Minibinder mutations against a Kribbella DNA topoisomerase

The target is DNA topoisomerase (ATP-hydrolyzing) from Kribbella, possibly a single domain of it.

Target sequence: MDLVDPAADLRERITLRLRLLRAFAELPQKMPALLEIYRTASAGDDEISIHQVAELFGGDMVVAQAINNQPLGWVHPYRLQAIREEIESLEAQLDALEGERS

Starting binder sequence: SEYFKLKLARIQVLMAMADLKTLRKIKKAYEKLKAAVEGKSDMSEAEIAEELQKVLNKYSYLKL

This is the structural model for those sequences.
């Protein structure tokens, strides 16, 4: 039985999702800068703007790709509350997977 | 190329949106394509472009 593979895959899933959700929770604070990037973008070349979005989020190109592909409705307060609740749930799952502390 | 690296980043977004079973499938494809983009595979540029788009299309239904 290879217990490391199942736990490692689950840990990776949780880590990747937390990476995106934490960035989405920051959207209200970063929205003015984000919208300025889009408003000043050159027509026909979204690669430049995606690098600028990544810069806004600590250089994270994966986050930048996610941001570029999300509808703006995800920044409504009720969606942000759901995001914060999921972050807490995933953090608890990650802590449980690291089990040696509890 | 930069174009391929951007497509790889998009696949990582799909992995983050996937449940565990789907993530394992995407991860297997991702690691193969990452190696190919890094020049560690016999895949041609045309083959890399085709496989990247095939993965992106297959999992385009995933949402956060």
């Amino acid at each position: 039985m290879d217990l490391v593979d199942p736990a490692a895959d689950l840990r990776e899933r949780i880590t990747l999702r937390l990476r995106l959700l934490r960035a989405f929770a920051e959207l209200p604070q970063k929205m003015p800068a984000l919208l300025e990037i889009y408003r000043t973008a050159s027509a026909g070349d979204d690669e430049i703007s995606i690098h600028q979005v990544a810069e806004l989020f600590g250089g994270d190109m994966v986050v930048a790709q996610a941001i570029n592909n999300q509808p703006l409705g995800w920044v409504h307060p009720y969606r942000l509350q759901a995001i914060r609740e999921e972050i807490e749930s995933l953090e608890a799952q990650l802590d449980a997977l690291e089990g040696e502390r509890s | 190329s930069e174009y391929f690296k951007l497509k790889l980043a998009r696949i990582q977004v799909l992995m983050a949106m996937a449940d565990l079973k789907t993530l394992r499938k995407i991860k297997k494809a991702y690691e193969k394509l990452k190696a190919a983009v890094e020049g560690k595979s016999d895949m041609s540029e045309a083959e890399i472009a085709e496989e990247l788009q095939k993965v992106l299309n297959k999992y385009s239904y995933l949402k956060l």

None of these binders has been made or assayed, so all structures and effects on binding are predictions.

Mutating the binder's Asp19 to Trp is predicted to be severely damaging. This loop aspartate only grazes the target's Arg13, and with tryptophan there the complex cannot be modelled reliably. The loop may favor a small residue, or a negative charge near the arginine.

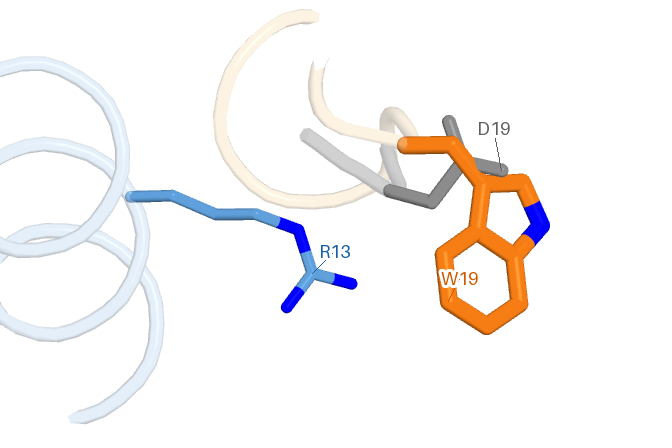
Asp19 to Trp near the target's Arg13, with the old side chain gray, the new one orange and target residues blue. In every panel, a dashed line is a polar contact in that particular model; only those that persist from model to model count as bonds in the text.

Glu2 to Val together with Arg24 to Phe is expected to hurt. Glu2 in the binder's helix 1 hydrogen-bonds to the target's His51, and Arg24 in helix 2 forms a salt bridge with the target's Asp9. Neither hydrophobic replacement can make such bonds. The mutant has no dependable pose, and either mutation could be responsible.

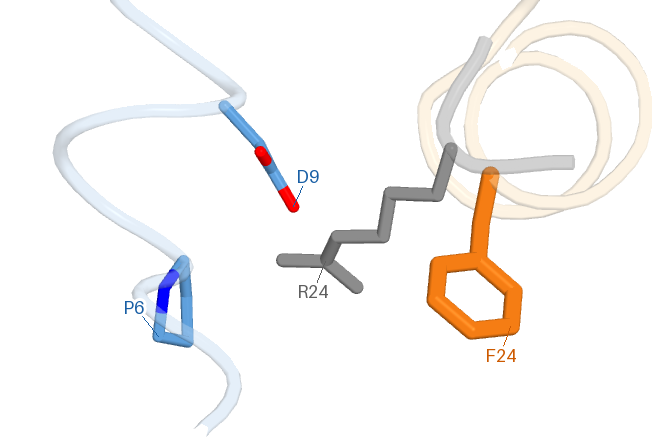
Arg24 to Phe, with the target's Pro6 and Asp9.

Leu20 to Tyr, in the binder's helix 2, is predicted to be damaging. The leucine lies against the target's Asp9 and Arg13, while the mutant's placement is uncertain. A longer, rigid ring may fit this space poorly.

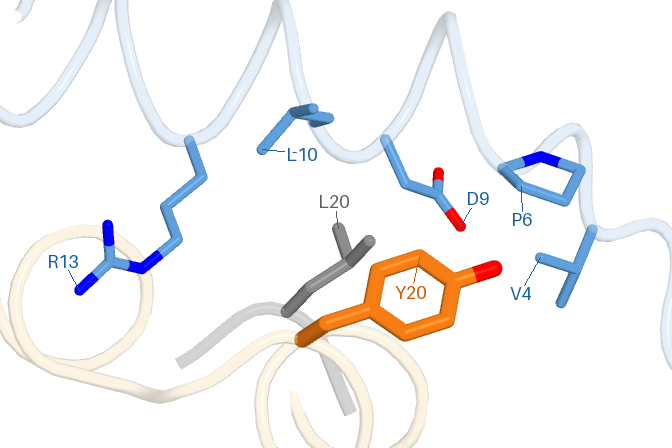
Leu20 to Tyr among the target's Pro6, Asp9, Leu10 and Arg13.

For Ala16 to Gly, late in the binder's helix 1, the change is predicted to be advantageous. Alanine rests on the target's Leu16 and Leu20. Glycine gives up that packing but makes a backbone hydrogen bond to the target's Arg17, and the binder's C-terminal Leu64 gains one as well. Removing the methyl group probably lets the backbone approach the arginine. This mutant becomes the baseline.

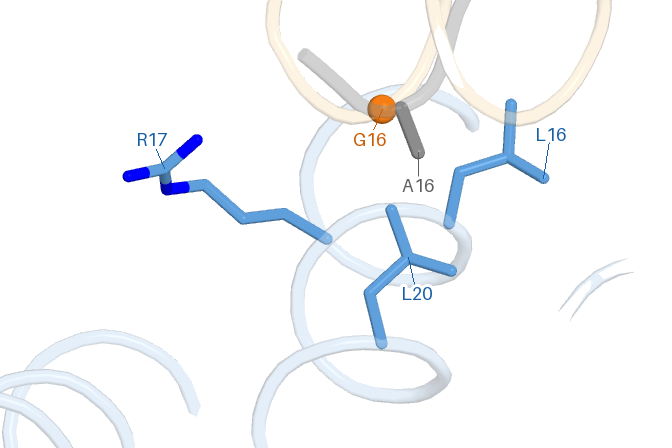
Ala16 to Gly beside the target's Leu16, Arg17 and Leu20.

Combining Asp19 to Asn with Leu20 to Asp is expected to hurt badly. In the baseline, the binder's Asp19 brushes the target's Arg13, and its Leu20 sits on the target's Asp9 and Leu10. No credible pose emerges for the mutant. Swapping that leucine for a carboxylate near Asp9 is a plausible cause, though neutralizing Asp19 may contribute.

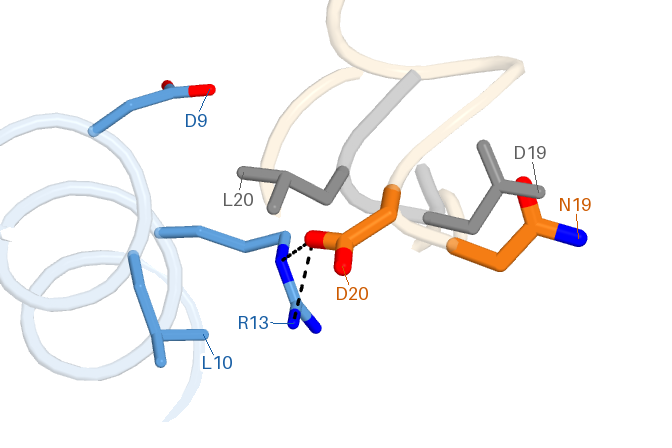
Leu20 to Asp and Asp19 to Asn, with the target's Asp9, Leu10 and Arg13.

On its own, Lys63 to Leu is predicted to be highly damaging. The lysine, in the binder's C-terminal loop, has no persistent contact with the target, yet the mutant cannot be placed with confidence. The contacts do not explain this.

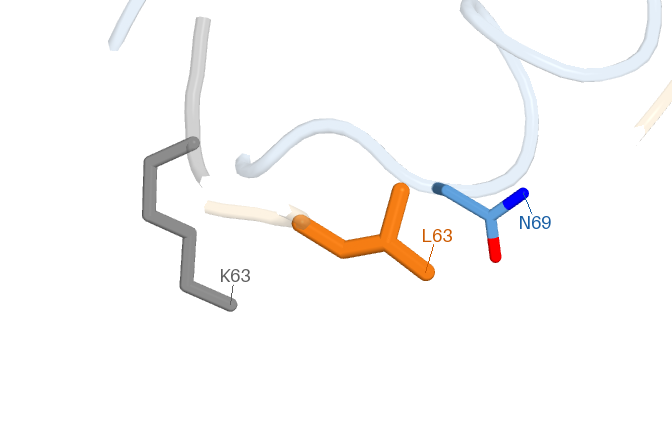
Lys63 to Leu near the target's Asn69.

The mutant carrying Lys27 to Glu and Leu64 to Phe is expected to hurt binding greatly. Lys27 in helix 2 forms salt bridges with the target's Asp9 and Glu12, whereas glutamate brings a like charge close to Glu12. The binder's Arg24 also stops packing on Asp9. Leu64 nestles among the target's Leu20, Leu21, Phe24 and Trp74; phenylalanine keeps most of this and reaches Gln70, but loses Leu21 and the backbone bond to Arg17. Charge repulsion is a likely factor, although the mutations are not separated.

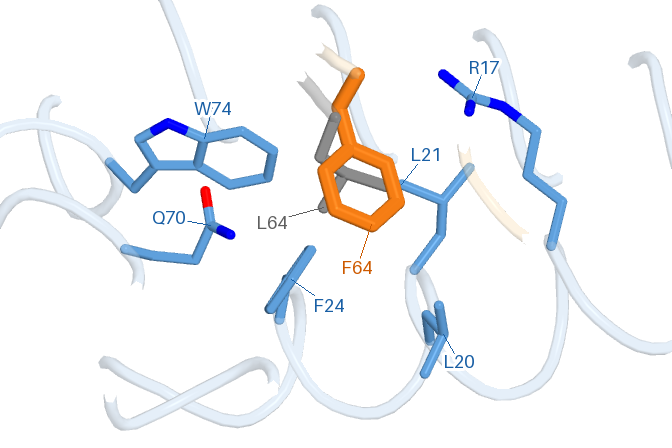
Leu64 to Phe amid the target's Arg17, Leu20, Leu21, Phe24, Gln70 and Trp74.

Gly16 to Trp with Arg24 to Gly is predicted to be very damaging. The binder's Gly16 bonds through its backbone to the target's Arg17, and Arg24 pairs with the target's Asp9. The mutant's binding mode is unresolved. Tryptophan may block the close approach, while glycine removes the salt bridge and could loosen helix 2.

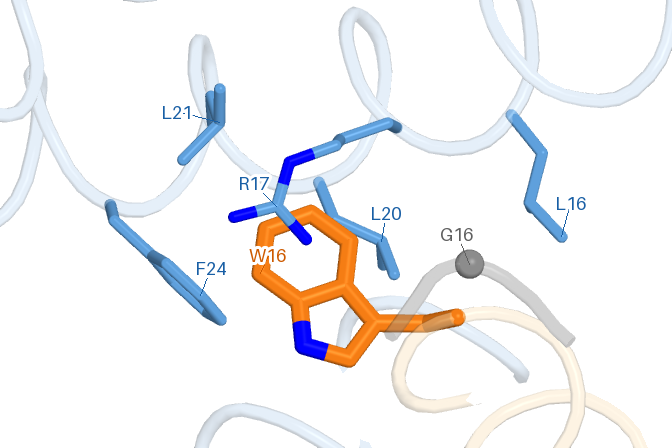
Gly16 to Trp, with the target's Leu16, Arg17, Leu20, Leu21 and Phe24.

Changing Leu64 to Gln is expected to hurt. The binder's last residue leaves the target's hydrophobic patch around Phe24 and Trp74, loses its bond to Arg17, and only skims Arg79. The binder's Met17 now lies against Phe24, evidently without making up the loss. A polar amide seems a poor match for this patch.

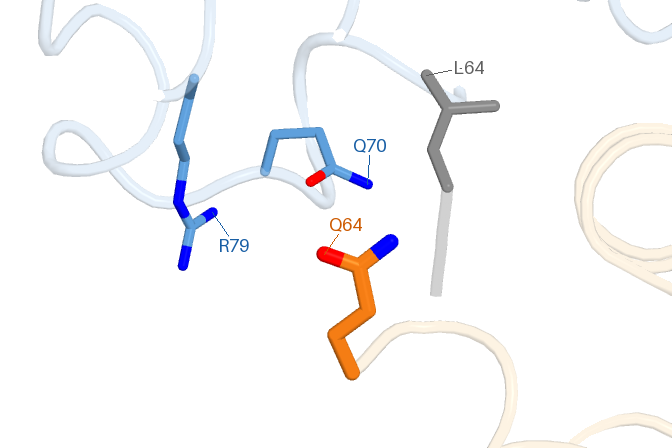
Leu64 to Gln near the target's Gln70 and Arg79, with the old binder superposed on the new pose.

Paired mutations Glu2 to Asn and Leu23 to Gln are predicted to be strongly damaging. In the baseline, Glu2 hydrogen-bonds to the target's His51 and Leu23 in helix 2 leans on the target's Arg13. The mutant yields no trustworthy complex. Glutamine may cover the arginine's aliphatic stem less well, but its share of the effect is unknown.

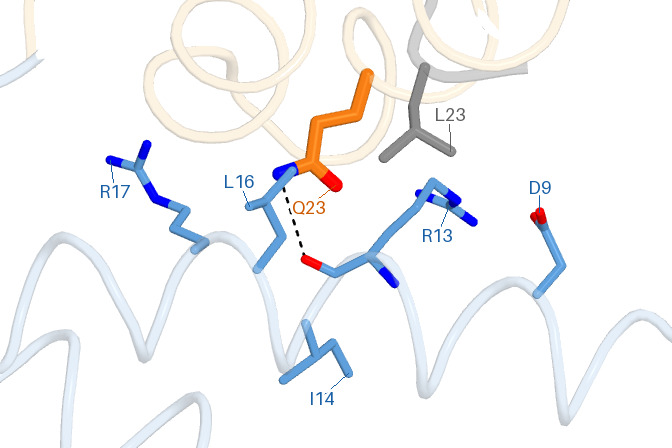
Leu23 to Gln, with the target's Asp9, Arg13, Leu16 and Arg17.

Leu6 to Asn alongside Leu64 to Gln is predicted to be damaging. Leu6 in helix 1 packs against the target's Glu47, Ile50 and Met61, with a backbone hydrogen bond to Gln65; asparagine instead hydrogen-bonds to Glu47. Gln64 retains only Trp74 from the target's hydrophobic patch. Since Leu64 to Gln is unfavorable alone, it could account for the result.

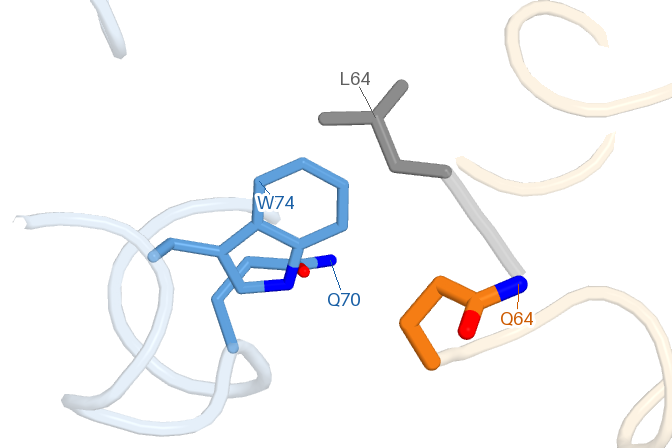
Leu64 to Gln beside the target's Gln70 and Trp74, with the old binder overlaid on the new pose.

Met17 to Glu, at the end of the binder's helix 1, is expected to hurt considerably. Methionine makes only glancing contact with the target's Arg17 and Gln70, and the mutant has no well-defined pose. Despite the nearby arginine, a charge may be costly so close to the target's hydrophobic patch.

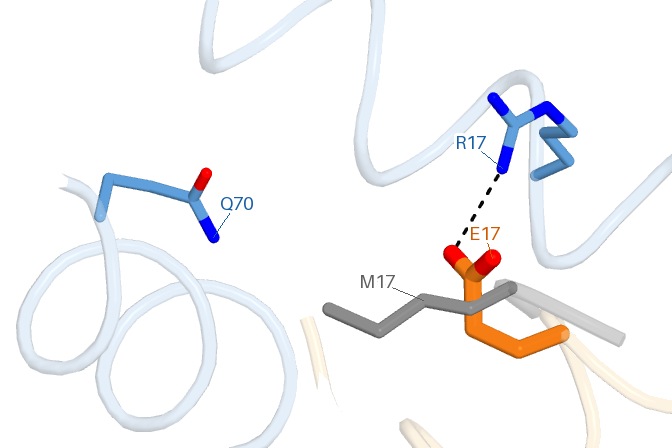
Met17 to Glu near the target's Arg17 and Gln70.

Met17 to Leu plus Leu52 to Gln is expected to help. Leucine keeps the light contacts with the target's Arg17 and Gln70 and also brushes the target's Leu20. Position 52, in helix 3, has no lasting target contact before or after. The binder's Leu64 gains a backbone hydrogen bond to Gln70 but stops packing on the target's Leu20. These small shifts do not show which mutation matters, and both join the baseline.

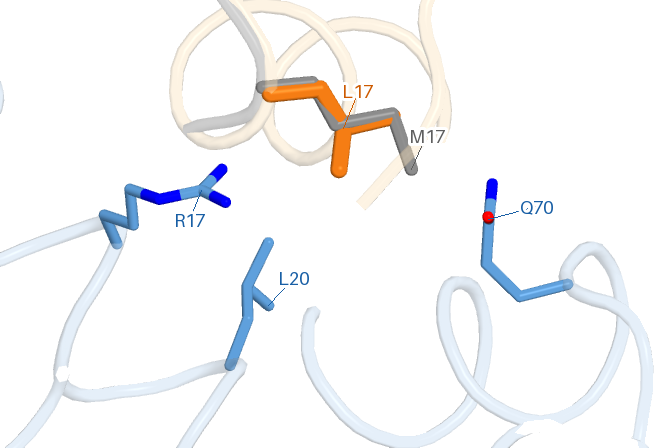
Met17 to Leu, with the target's Arg17, Leu20 and Gln70.

With Leu6 to Asn and Lys63 to Leu, the effect is predicted to be severely damaging. Leu6 now rests on the target's Glu47 and Ile50 and bonds to Gln65, while Lys63 just reaches the target's Gln70. The mutant's position on the target is unclear. Lys63 to Leu behaves similarly alone, so this says little about Leu6.

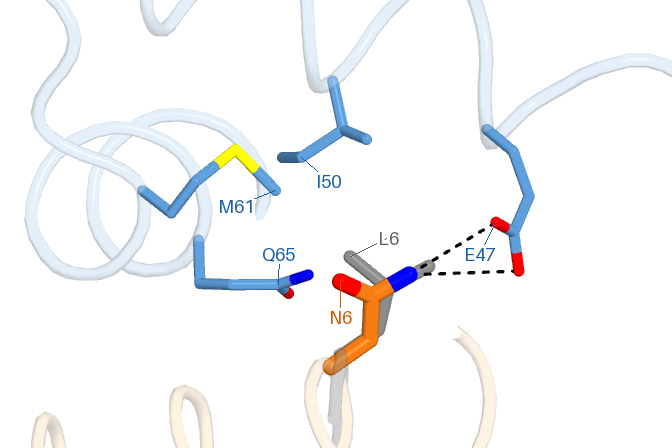
Leu6 to Asn among the target's Glu47, Ile50, Met61 and Gln65.

Glu2 to Thr combined with Leu6 to Asn is predicted to be tolerated. Threonine packs on the target's Glu47 in place of the hydrogen bond to His51, and asparagine only skims the target's Glu47, Ile50, Met61 and Gln65. Losing these contacts at little cost suggests that the start of helix 1 is adaptable. The baseline is unchanged.

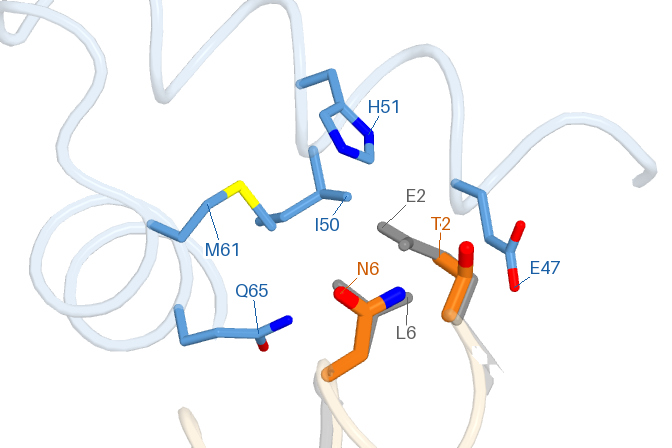
Leu6 to Asn and Glu2 to Thr, with the target's Glu47, Ile50, His51, Met61 and Gln65.

Arg24 to Met and Leu62 to Arg are together expected to hurt substantially. Methionine cannot keep Arg24's salt bridge to the target's Asp9, and Leu62, in the C-terminal loop, has only slight contact with the target's Gln70. No reliable pose is found. The result fits a need for positive charge at position 24, though the new arginine could also disturb the loop.

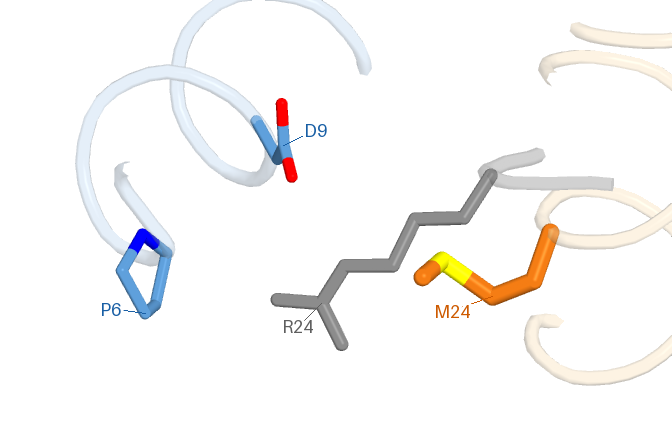
Arg24 to Met, with the target's Pro6 and Asp9.

Leu23 to Phe with Asn57 to Asp is predicted to be advantageous. Where leucine packs only on the target's Arg13, the phenyl ring extends across Asp9, Glu12 and Arg13. Position 57 in helix 3 makes no steady target contact either way, and the binder's Leu64 loses its bond to the target's Gln70. The broader packing is a plausible explanation, although Asp57 may act indirectly. Both mutations enter the baseline.

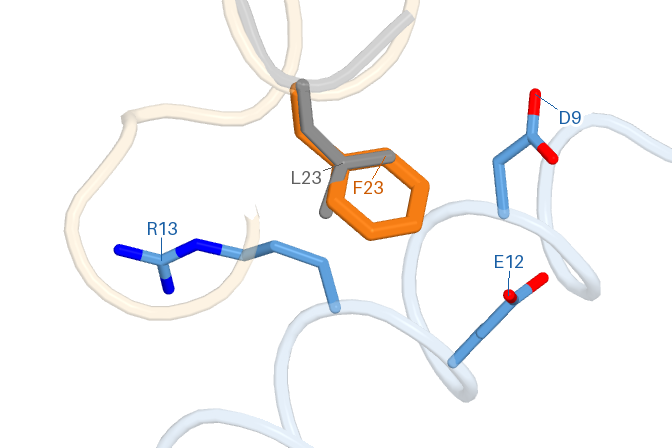
Leu23 to Phe against the target's Asp9, Glu12 and Arg13.

Introducing Ala9 to Glu and Lys27 to Met is expected to hurt. Ala9 in helix 1 touches the target's Val62, and glutamate reaches Met61 and Gln65 too, but the binder's Leu6 comes away from the target's Glu47 and Ile50. Methionine reduces Lys27's salt bridges with the target's Asp9 and Glu12 to faint contact. Either the lost charge or a displaced helix 1 could explain the decline.

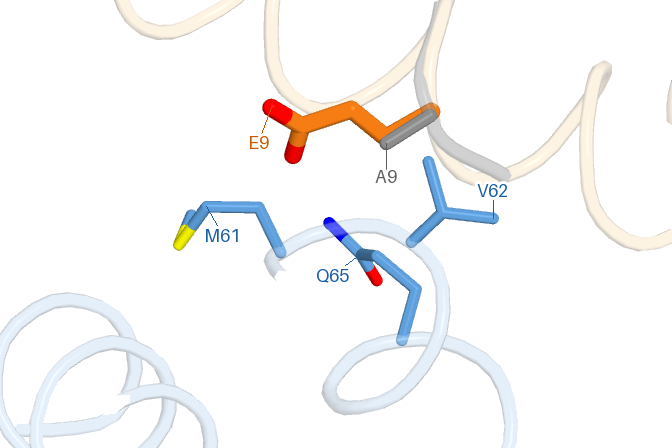
Ala9 to Glu beside the target's Met61, Val62 and Gln65.

The best design carries Ala16 to Gly, Met17 to Leu, Leu23 to Phe, Leu52 to Gln and Asn57 to Asp. It is predicted to be far better than the starting binder, with a confidently modelled interface.

Final binder sequence: SEYFKLKLARIQVLMGLADLKTFRKIKKAYEKLKAAVEGKSDMSEAEIAEEQQKVLDKYSYLKL

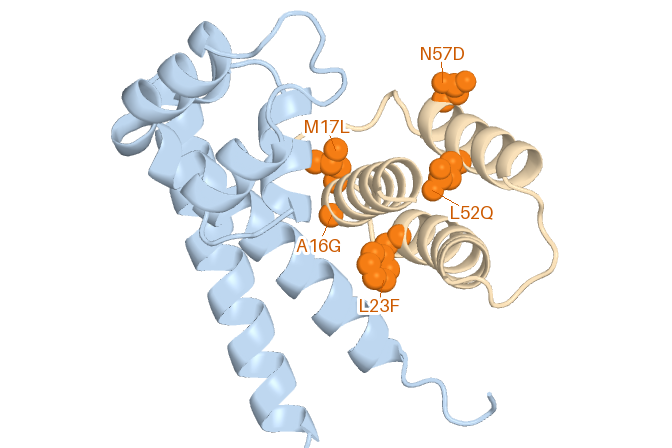
The final complex, with the target pale blue, the binder pale orange and side chains that differ from the start as orange spheres.

Against this target, the predictions favor positive side chains at binder positions 24 and 27, facing the target's Asp9 and Glu12, although both were only mutated in pairs. Beside them, hydrophobic residues suit helix 2: leucine at 20 and phenylalanine at 23. Glycine at 16 allows a backbone bond to the target's Arg17, and leucine at 64 fills the patch formed by the target's Leu21, Phe24 and Trp74. The binder's Ala9, Gln12 and Val13 cover the target's Val62, though their individual importance is untested, while positions 2 and 6 accept some small polar residues.

The predictions argue against tryptophan at 19, tyrosine at 20, glutamate at 17, glutamine at 64 and leucine in place of Lys63. With less certainty, they also disfavor bulk at 16 and acidic residues facing the target's Asp9 and Glu12.